Biochemist: The target is the hemoglobin-like protein of Corynebacterium callunae: MTVPENFYDAVGGEETFSLIVHRFYEQVRTDDILGPMYPPDDWEGAEQRLKMFLAQYWGGPSDYSEQRGHPRLRMRHAHFPIGVTAAQRWLELMDKAMQDVDITPEQHEAIWDHMLRVADMLINSNPDPHEKR
The starting nanobody, numbered sequentially, is: EVQLQESGGGLVQAGGSLRLSCAASGSLSSFMSMGWYRQAPGKQREVVAVIINNGRINYVDSVKGRFTISRDNAKNTVYLQMNSLKPEDTAVYYCNVLKGLFDPEDEWGKGTLVTVSS

This is the structural model for those sequences.
């Protein structure tokens, strides 16, 4: 057994993030706003990509950068017009996915604050990659 | 891995029209987004138009009302109809596809040059 060395391990590592992301995508698949945006044959891939993105942010495995590139640069270069309504739904479903997770209130708040920044990034990726707000 | 090939660029007088095509080597239904970007000499690449898998479309303000993006899934081809062209539209136009929100590996075509003369 090892003592947690970082936030990722402290909140339960892969098990915690797998649970959150799985619960999230169970809802997204049938959501009337978010579901139609996704290719119908890539749900498993979508789940893995978000899990890897979150894991790396919180100090877990760096597989995302090694396979997917730096998250912030890729999000900006994708230039992706999901809009405010979709981002609000994204947060709504993520809030539900994080319910009853076995973590402290402080840990929950930290993860949630990051989810707010992710949603904001999704909205702001519509402008020219080199324009600032 | 998909390969993208743009065509339809060329020299056109201001006020004229061009239609760009981007043929994909695979199914367009496999991507969350597909779109057109452009890069003028000495400038950075910028978005022109994007289609999301759900049919939602976004244009940069400078081309709204003049450019129309569309797709033909049966031909795995994305189009950009460019009307009322201006010299400031002169650029290399690139096709791009992206599988999903958190997929940092997008695919780019090699580009097609559009030159708009005064």
């Amino acid at each position: 057994m090892t003592v947690p060395e970082n936030f990722y391990d402290a909140v339960g590592g892969e098990e915690t993030f797998s649970l959150i992301v799985h619960r999230f995508y169970e809802q997204v698949r049938t959501d009337d706003i978010l579901g139609p945006m996704y290719p119908p044959d890539d749900w498993e891939g979508a789940e893995q990509r978000l899990k890897m993105f979150l894991a790396q942010y919180w100090g877990g495995p760096s597989d995302y950068s090694e396979q997917r590139g730096h998250p912030r640069l890729r999000m900006r270069h994708a230039h992706f017009p999901i809009g405010v309504t979709a981002a609000q739904r994204w947060l709504e479903l993520m809030d539900k996915a994080m319910q009853d997770v076995d973590i402290t209130p402080e840990q929950h708040e930290a993860i949630w604050d990051h989810m707010l920044r992710v949603a904001d990034m999704l909205i702001n990726s519509n402008p020219d990659p080199h324009e600032k707000r | 891995e998909v390969q993208l090939q743009e065509s339809g660029g060329g020299l056109v007088q201001a006020g004229g029209s061009l239609r760009l095509s981007c043929a994909a080597s695979g199914s367009l239904s496999s991507f969350m987004s597909m779109g057109w970007y452009r890069q003028a000499p000495g400038k950075q690449r910028e978005v022109v138009a994007v289609i999301i898998n759900n049919g939602r479309i976004n244009y940069v303000d400078s081309v709204k009302g003049r450019f129309t993006i569309s797709r033909d899934n049966a031909k795995n081809t994305v189009y950009l109809q460019m009307n009322s062209l201006k010299p400031e539209d002169t650029a290399v136009y690139y096709c791009n596809v992206l599988k999903g929100l958190f997929d940092p590996e997008d695919e780019w075509g090699k580009g097609t040059l559009v030159t708009v003369s005064s």

Structural biologist: All structures and binding outcomes here are computed, not measured.

Biochemist: True or false: the Phe31Gln, Glu105Asp, Asp106Glu mutant is predicted to outperform the starting nanobody.

Structural biologist: False, it falls far behind, with no reliable pose. The original residues only graze the target's Pro39, Gln67 and His77, respectively, so their contacts don't explain the loss.

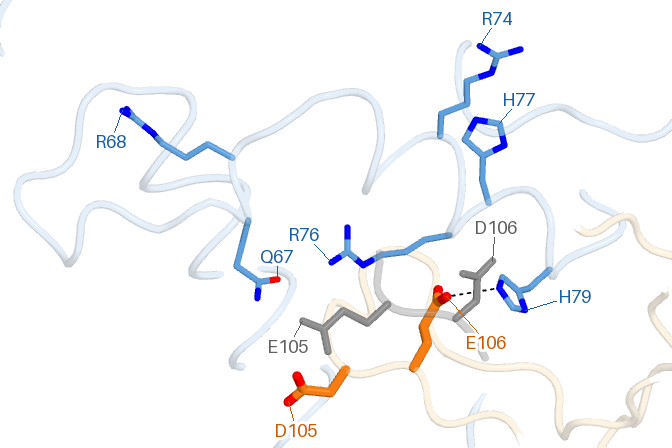
Asp106Glu and Glu105Asp near target Gln67 and His77, with old side chains gray, new ones orange and target residues blue. Each close-up shows one of several predicted models, with close polar atoms joined by dashes; a bond that most other predictions lack is treated as absent in the text.

Biochemist: What is the expected affinity change for Met32Ala, Arg56Ser, Pro104Phe?

Structural biologist: A large decrease, and the placement is uncertain. In the parent sequence, Met32 lies against target Met37, Tyr38 and Phe80, while Arg56 and Pro104 hydrogen-bond to target Ile82 and Arg74. Any of these changes could be responsible.

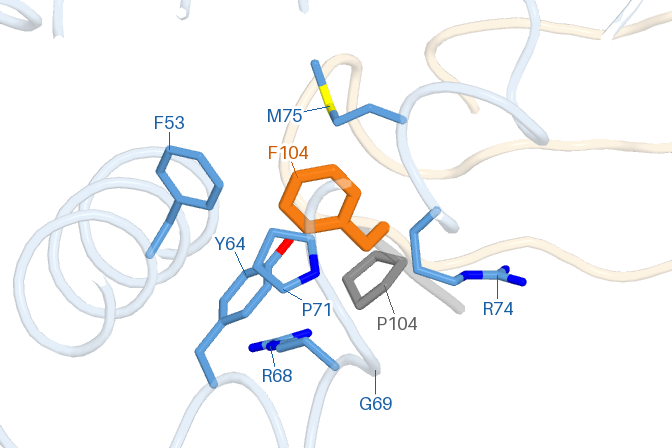
Pro104Phe, overlaid on the parent pose, near target Phe53, Tyr64 and Arg74.

Biochemist: Asn54Arg, Leu101Asp, Phe102Val: keep or toss?

Structural biologist: Toss; predicted binding is far worse, without a dependable pose. In CDR3, Leu101 contacts target Phe80 and Leu122, and Phe102 nestles among target Leu50, Phe53, Trp90 and Val118. Adding charge and removing a ring probably suit this greasy pocket poorly, though Asn54 changes too.

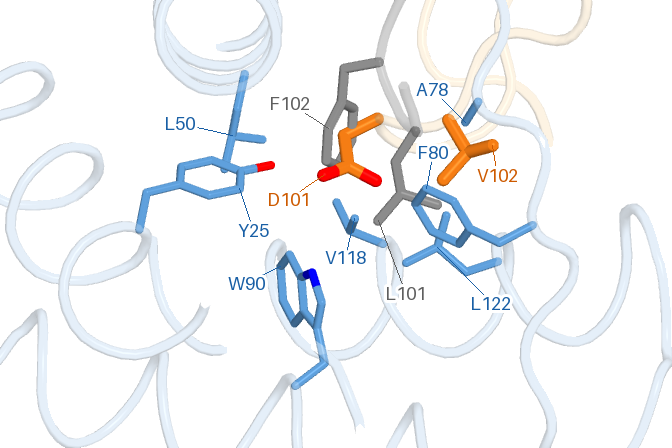
Phe102Val and Leu101Asp among target Leu50, Phe80, Trp90 and Leu122.

Biochemist: True or false: Met32Ser, Asn53Ile, Leu101Tyr should beat the parent sequence in modelled binding.

Structural biologist: False, it underperforms, and the pose shifts. Tyr101 reaches more of the target, including Leu34 and Trp90, but Ser32 keeps only glancing contacts, and Ile53 trades hydrogen bonds to the target's Pro36 and Tyr38 backbone for nonpolar packing. Wider contact alone is evidently not enough.

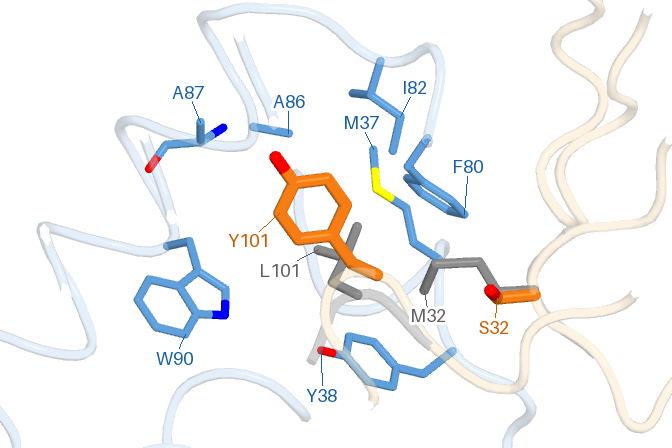
Leu101Tyr and Met32Ser near target Met37, Phe80 and Trp90, with the parent overlaid on the new pose.

Biochemist: How is affinity expected to change with Ser33Thr, Lys99Ser, Leu101Trp?

Structural biologist: It drops sharply, and no convincing complex forms. The parent's Ser33 and Leu101 both touch target Phe80, so larger replacements may crowd it. Lys99, which rests against target Arg49, is also gone.

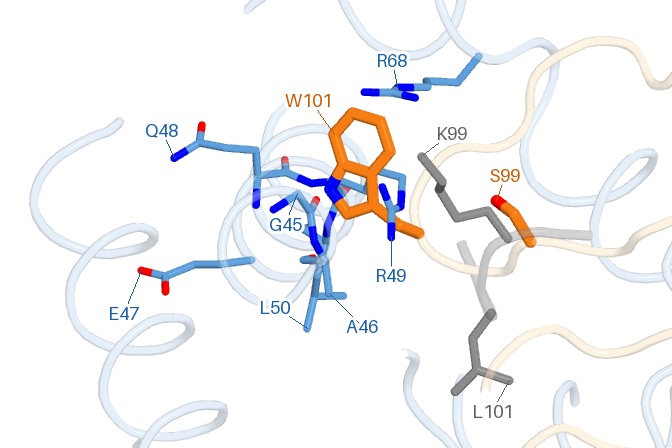
Leu101Trp and Lys99Ser, overlaid on the parent pose, near target Arg49 and Leu50.

Biochemist: Keep or toss Met32Phe, Asn53Met, Asp106Tyr?

Structural biologist: Toss; modelled binding is much worse and the pose unresolved. A rigid ring may not fit where Met32 meets target Met37 and Phe80, and methionine cannot reproduce Asn53's side-chain hydrogen bonds. Neither effect is isolated.

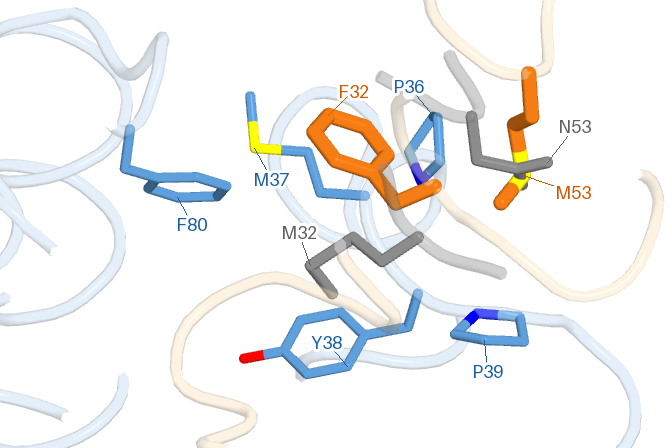
Met32Phe and Asn53Met beside target Pro36, Met37, Tyr38 and Phe80.

Biochemist: True or false: Asn53Ile, Gly100Asp, Glu105Asp is predicted to outperform the parent sequence.

Structural biologist: True, by a wide margin, and it becomes the parent sequence. Gly100 has no stable contact, whereas Asp100 forms a salt bridge with target Arg49 and leans on target Tyr38. Ile53 covers target Met37 and Pro39, and Asp105 holds nothing steadily. The charge pairing is a plausible cause, since the other two mutations also appear in weaker mutants, but it is never tested alone.

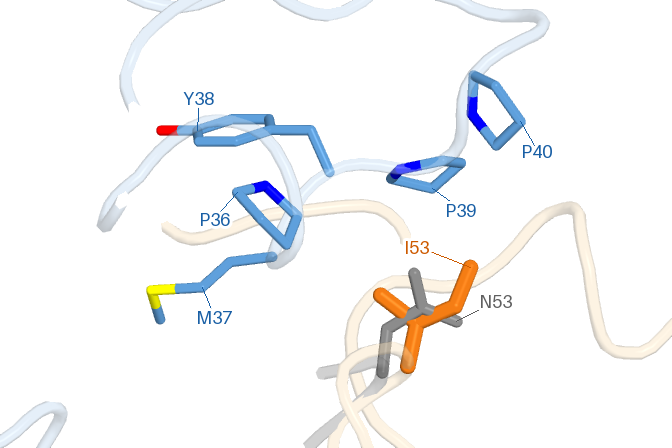
Asn53Ile beside target Met37, Tyr38 and Pro39.

Biochemist: What affinity change is expected from Ser29Leu, Ser30Leu, Asn96Trp?

Structural biologist: A large decrease, with no trustworthy pose. The CDR1 serines merely skim target Pro39 and Asp41, and Asn96 skims target Ala78. Such light contacts offer no clear explanation, though all three replacements add hydrophobic bulk.

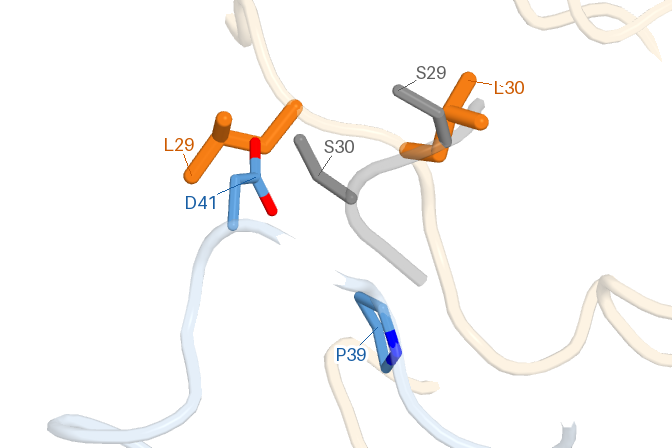
Ser29Leu and Ser30Leu, overlaid on the parent pose, near target Pro39 and Asp41.

Biochemist: Asn54Ser, Leu101His, Asp106Asn: keep or toss?

Structural biologist: Toss; predicted binding worsens. His101 gains a hydrogen bond to the target's Phe80 backbone but loses leucine's contact with target Ile82. Ser54 gives up target Met37, and the binder's Phe102 loses target Trp90. The new bond may not repay the lost nonpolar packing.

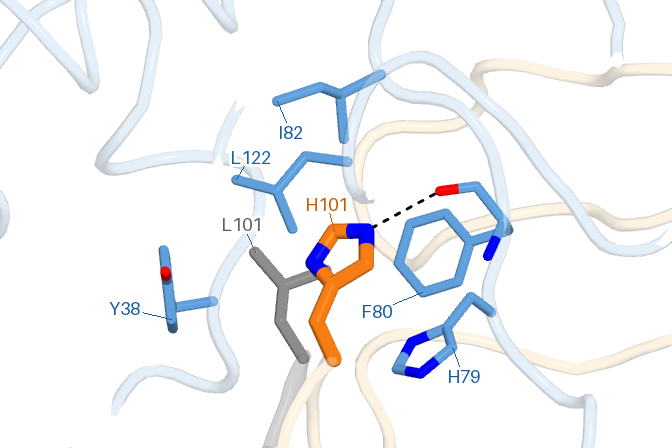
Leu101His among target Phe80, Ile82 and Leu122.

Biochemist: True or false: Ile52Phe, Phe102Trp, Asp106Glu should improve modelled binding.

Structural biologist: False, it is far worse, and the pose moves. Phe52 keeps isoleucine's partners and Glu106 hydrogen-bonds to target His77, but Trp102 lacks phenylalanine's contacts with target Trp90 and Val118. The larger ring may sit less well in the pocket.

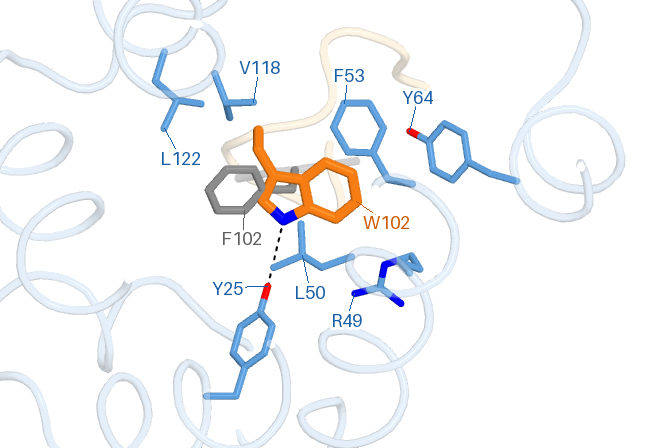
Phe102Trp near target Leu50, Phe53 and Val118, with the parent overlaid on the new pose.

Biochemist: What is the expected affinity change for Leu101Thr, Phe102Trp, Asp103Glu?

Structural biologist: A large decrease. Here Trp102 does reach target Trp90 and Val118, so missing them cannot explain both tryptophan mutants. Glu103 settles against target Arg49, but Thr101 only brushes target Phe80 and Leu122, which leucine packs against. Threonine is probably too short and polar there.

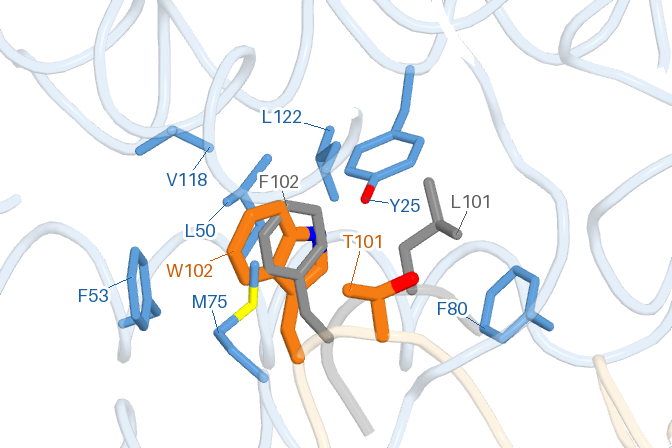
Phe102Trp and Leu101Thr among target Phe53, Phe80, Val118 and Leu122.

Biochemist: Keep or toss Met32Ala, Leu101Met, Pro104Thr?

Structural biologist: Keep; predicted binding improves, making this the parent sequence. Met101 retains leucine's partners and adds target Met37 and Tyr38, which position 32 gives up on becoming alanine. The flexible methionine may fill the vacated space, which could explain why Met32Ala is tolerated here but appears in a far weaker mutant with Leu101. Thr104 makes little contact, while the binder's Ser33 and Tyr37 gain hydrogen bonds to the target's His79 backbone. The credit belongs to the combination.

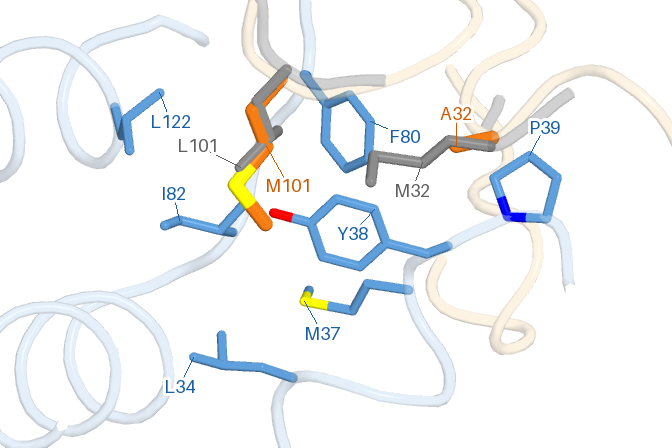
Leu101Met and Met32Ala near target Met37, Tyr38, Pro39 and Phe80.

Biochemist: True or false: Phe31Met, Asn58Trp, Asp100Phe is predicted to beat the parent sequence.

Structural biologist: False, it trails badly, with no credible pose. Phenylalanine cannot make Asp100's salt bridge to target Arg49, a likely cost. Tryptophan might also crowd target Pro81, which Asn58 touches.

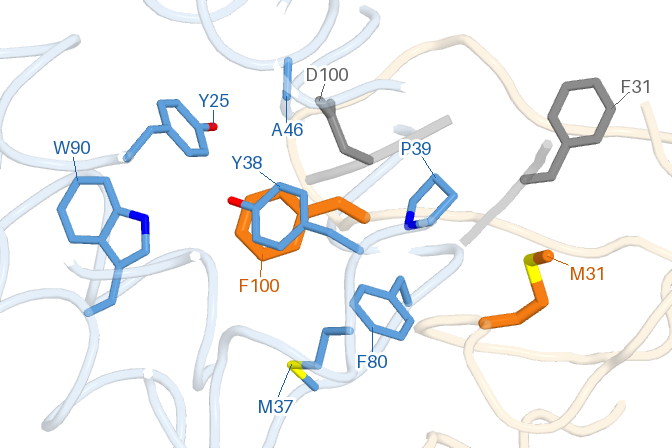
Asp100Phe and Phe31Met near target Tyr38, Pro39 and Ala46.

Biochemist: How is affinity expected to respond to Ser29Gly, Ala32Leu, Asp105Tyr?

Structural biologist: With a large decrease. In the current parent, Asp105 hydrogen-bonds to the backbone of target His77 and Ala78, whereas Tyr105 just grazes target Met75. Leu32 exchanges target Pro39 for Met37, and both hydrogen bonds to target His79 disappear. Loosening the hold on this loop probably matters.

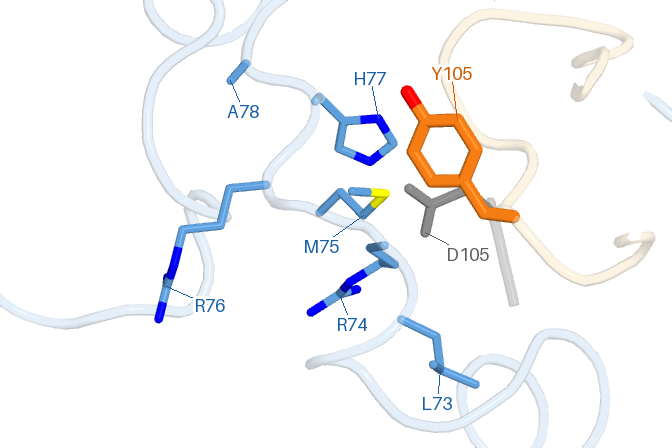
Asp105Tyr beside target Met75, Arg76, His77 and Ala78.

Biochemist: Asn96Met, Met101Ile, Thr104Leu: keep or toss?

Structural biologist: Toss; computed binding worsens. Leu104 finds target Leu73, but Met96 loses target Ala78, and Ile101 retains only target Phe80 and Leu122. Several CDR3 contacts with target Arg76 also vanish. Branched isoleucine seems to lack methionine's reach.

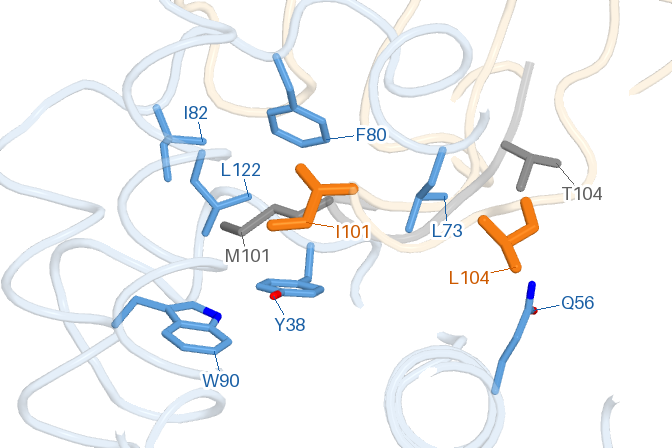
Met101Ile and Thr104Leu near target Leu73, Phe80 and Leu122.

Biochemist: True or false: Phe31Asp, Asn96Tyr, Leu98Thr should outperform the parent sequence in predicted binding.

Structural biologist: False, it does far worse, and its placement is unreliable. The parent's Asn96 and Leu98 both meet target Ala78, with Leu98 also against target Arg76. Enlarging one and shortening the other may spoil that fit, although Phe31Asp could contribute.

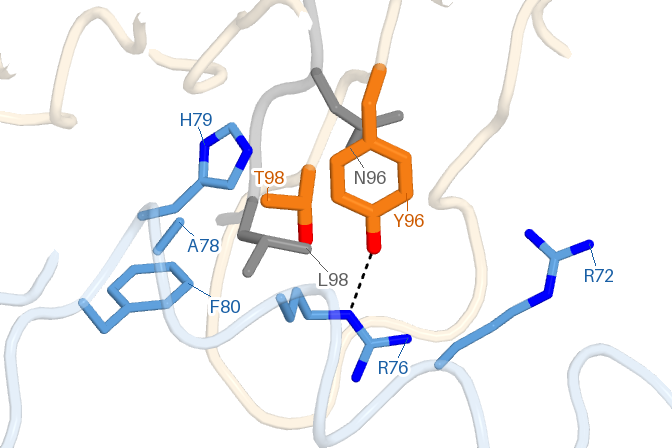
Leu98Thr and Asn96Tyr near target Arg76, Ala78 and His79.

Biochemist: Which design comes out best overall?

Structural biologist: The one carrying Met32Ala, Asn53Ile, Gly100Asp, Leu101Met, Pro104Thr and Glu105Asp, with a confidently modelled interface and far better predicted binding than the start: EVQLQESGGGLVQAGGSLRLSCAASGSLSSFASMGWYRQAPGKQREVVAVIIINGRINYVDSVKGRFTISRDNAKNTVYLQMNSLKPEDTAVYYCNVLKDMFDTDDEWGKGTLVTVSS

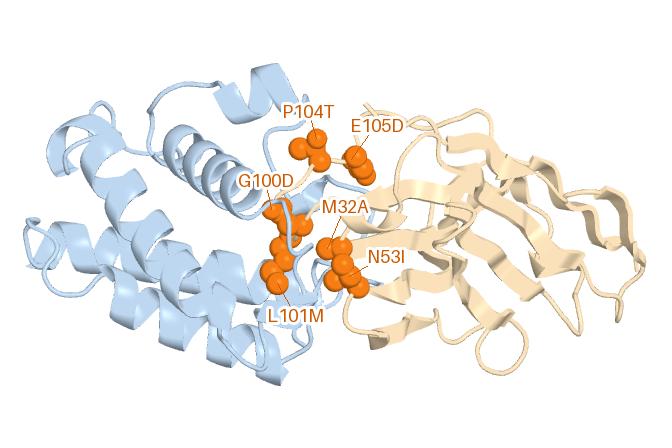
The final complex, with target pale blue, binder pale orange and side chains differing from the start as orange spheres.

Biochemist: What does this target want from a binder?

Structural biologist: The predictions favor a hydrophobic CDR3 tip: phenylalanine at 102 among target Leu50, Phe53, Leu73, Trp90 and Val118, and flexible methionine at 101 across target Met37, Tyr38, Phe80, Ile82 and Leu122, paired with a small alanine at 32. Alongside, they favor aspartate at 100 facing target Arg49 and isoleucine at 53 over target Met37 and Pro39.

The target's loop from Arg76 to Pro81 supplies the other foothold, with the binder's Ser33, Tyr37 and Asp105 hydrogen-bonding to its backbone and Asn96 and Leu98 resting on it.

The predictions disfavor polar, aromatic or beta-branched residues at 101, valine or tryptophan at 102, and added bulk at 32, 96 or 105. Because every mutant combines several mutations, these preferences remain inferences.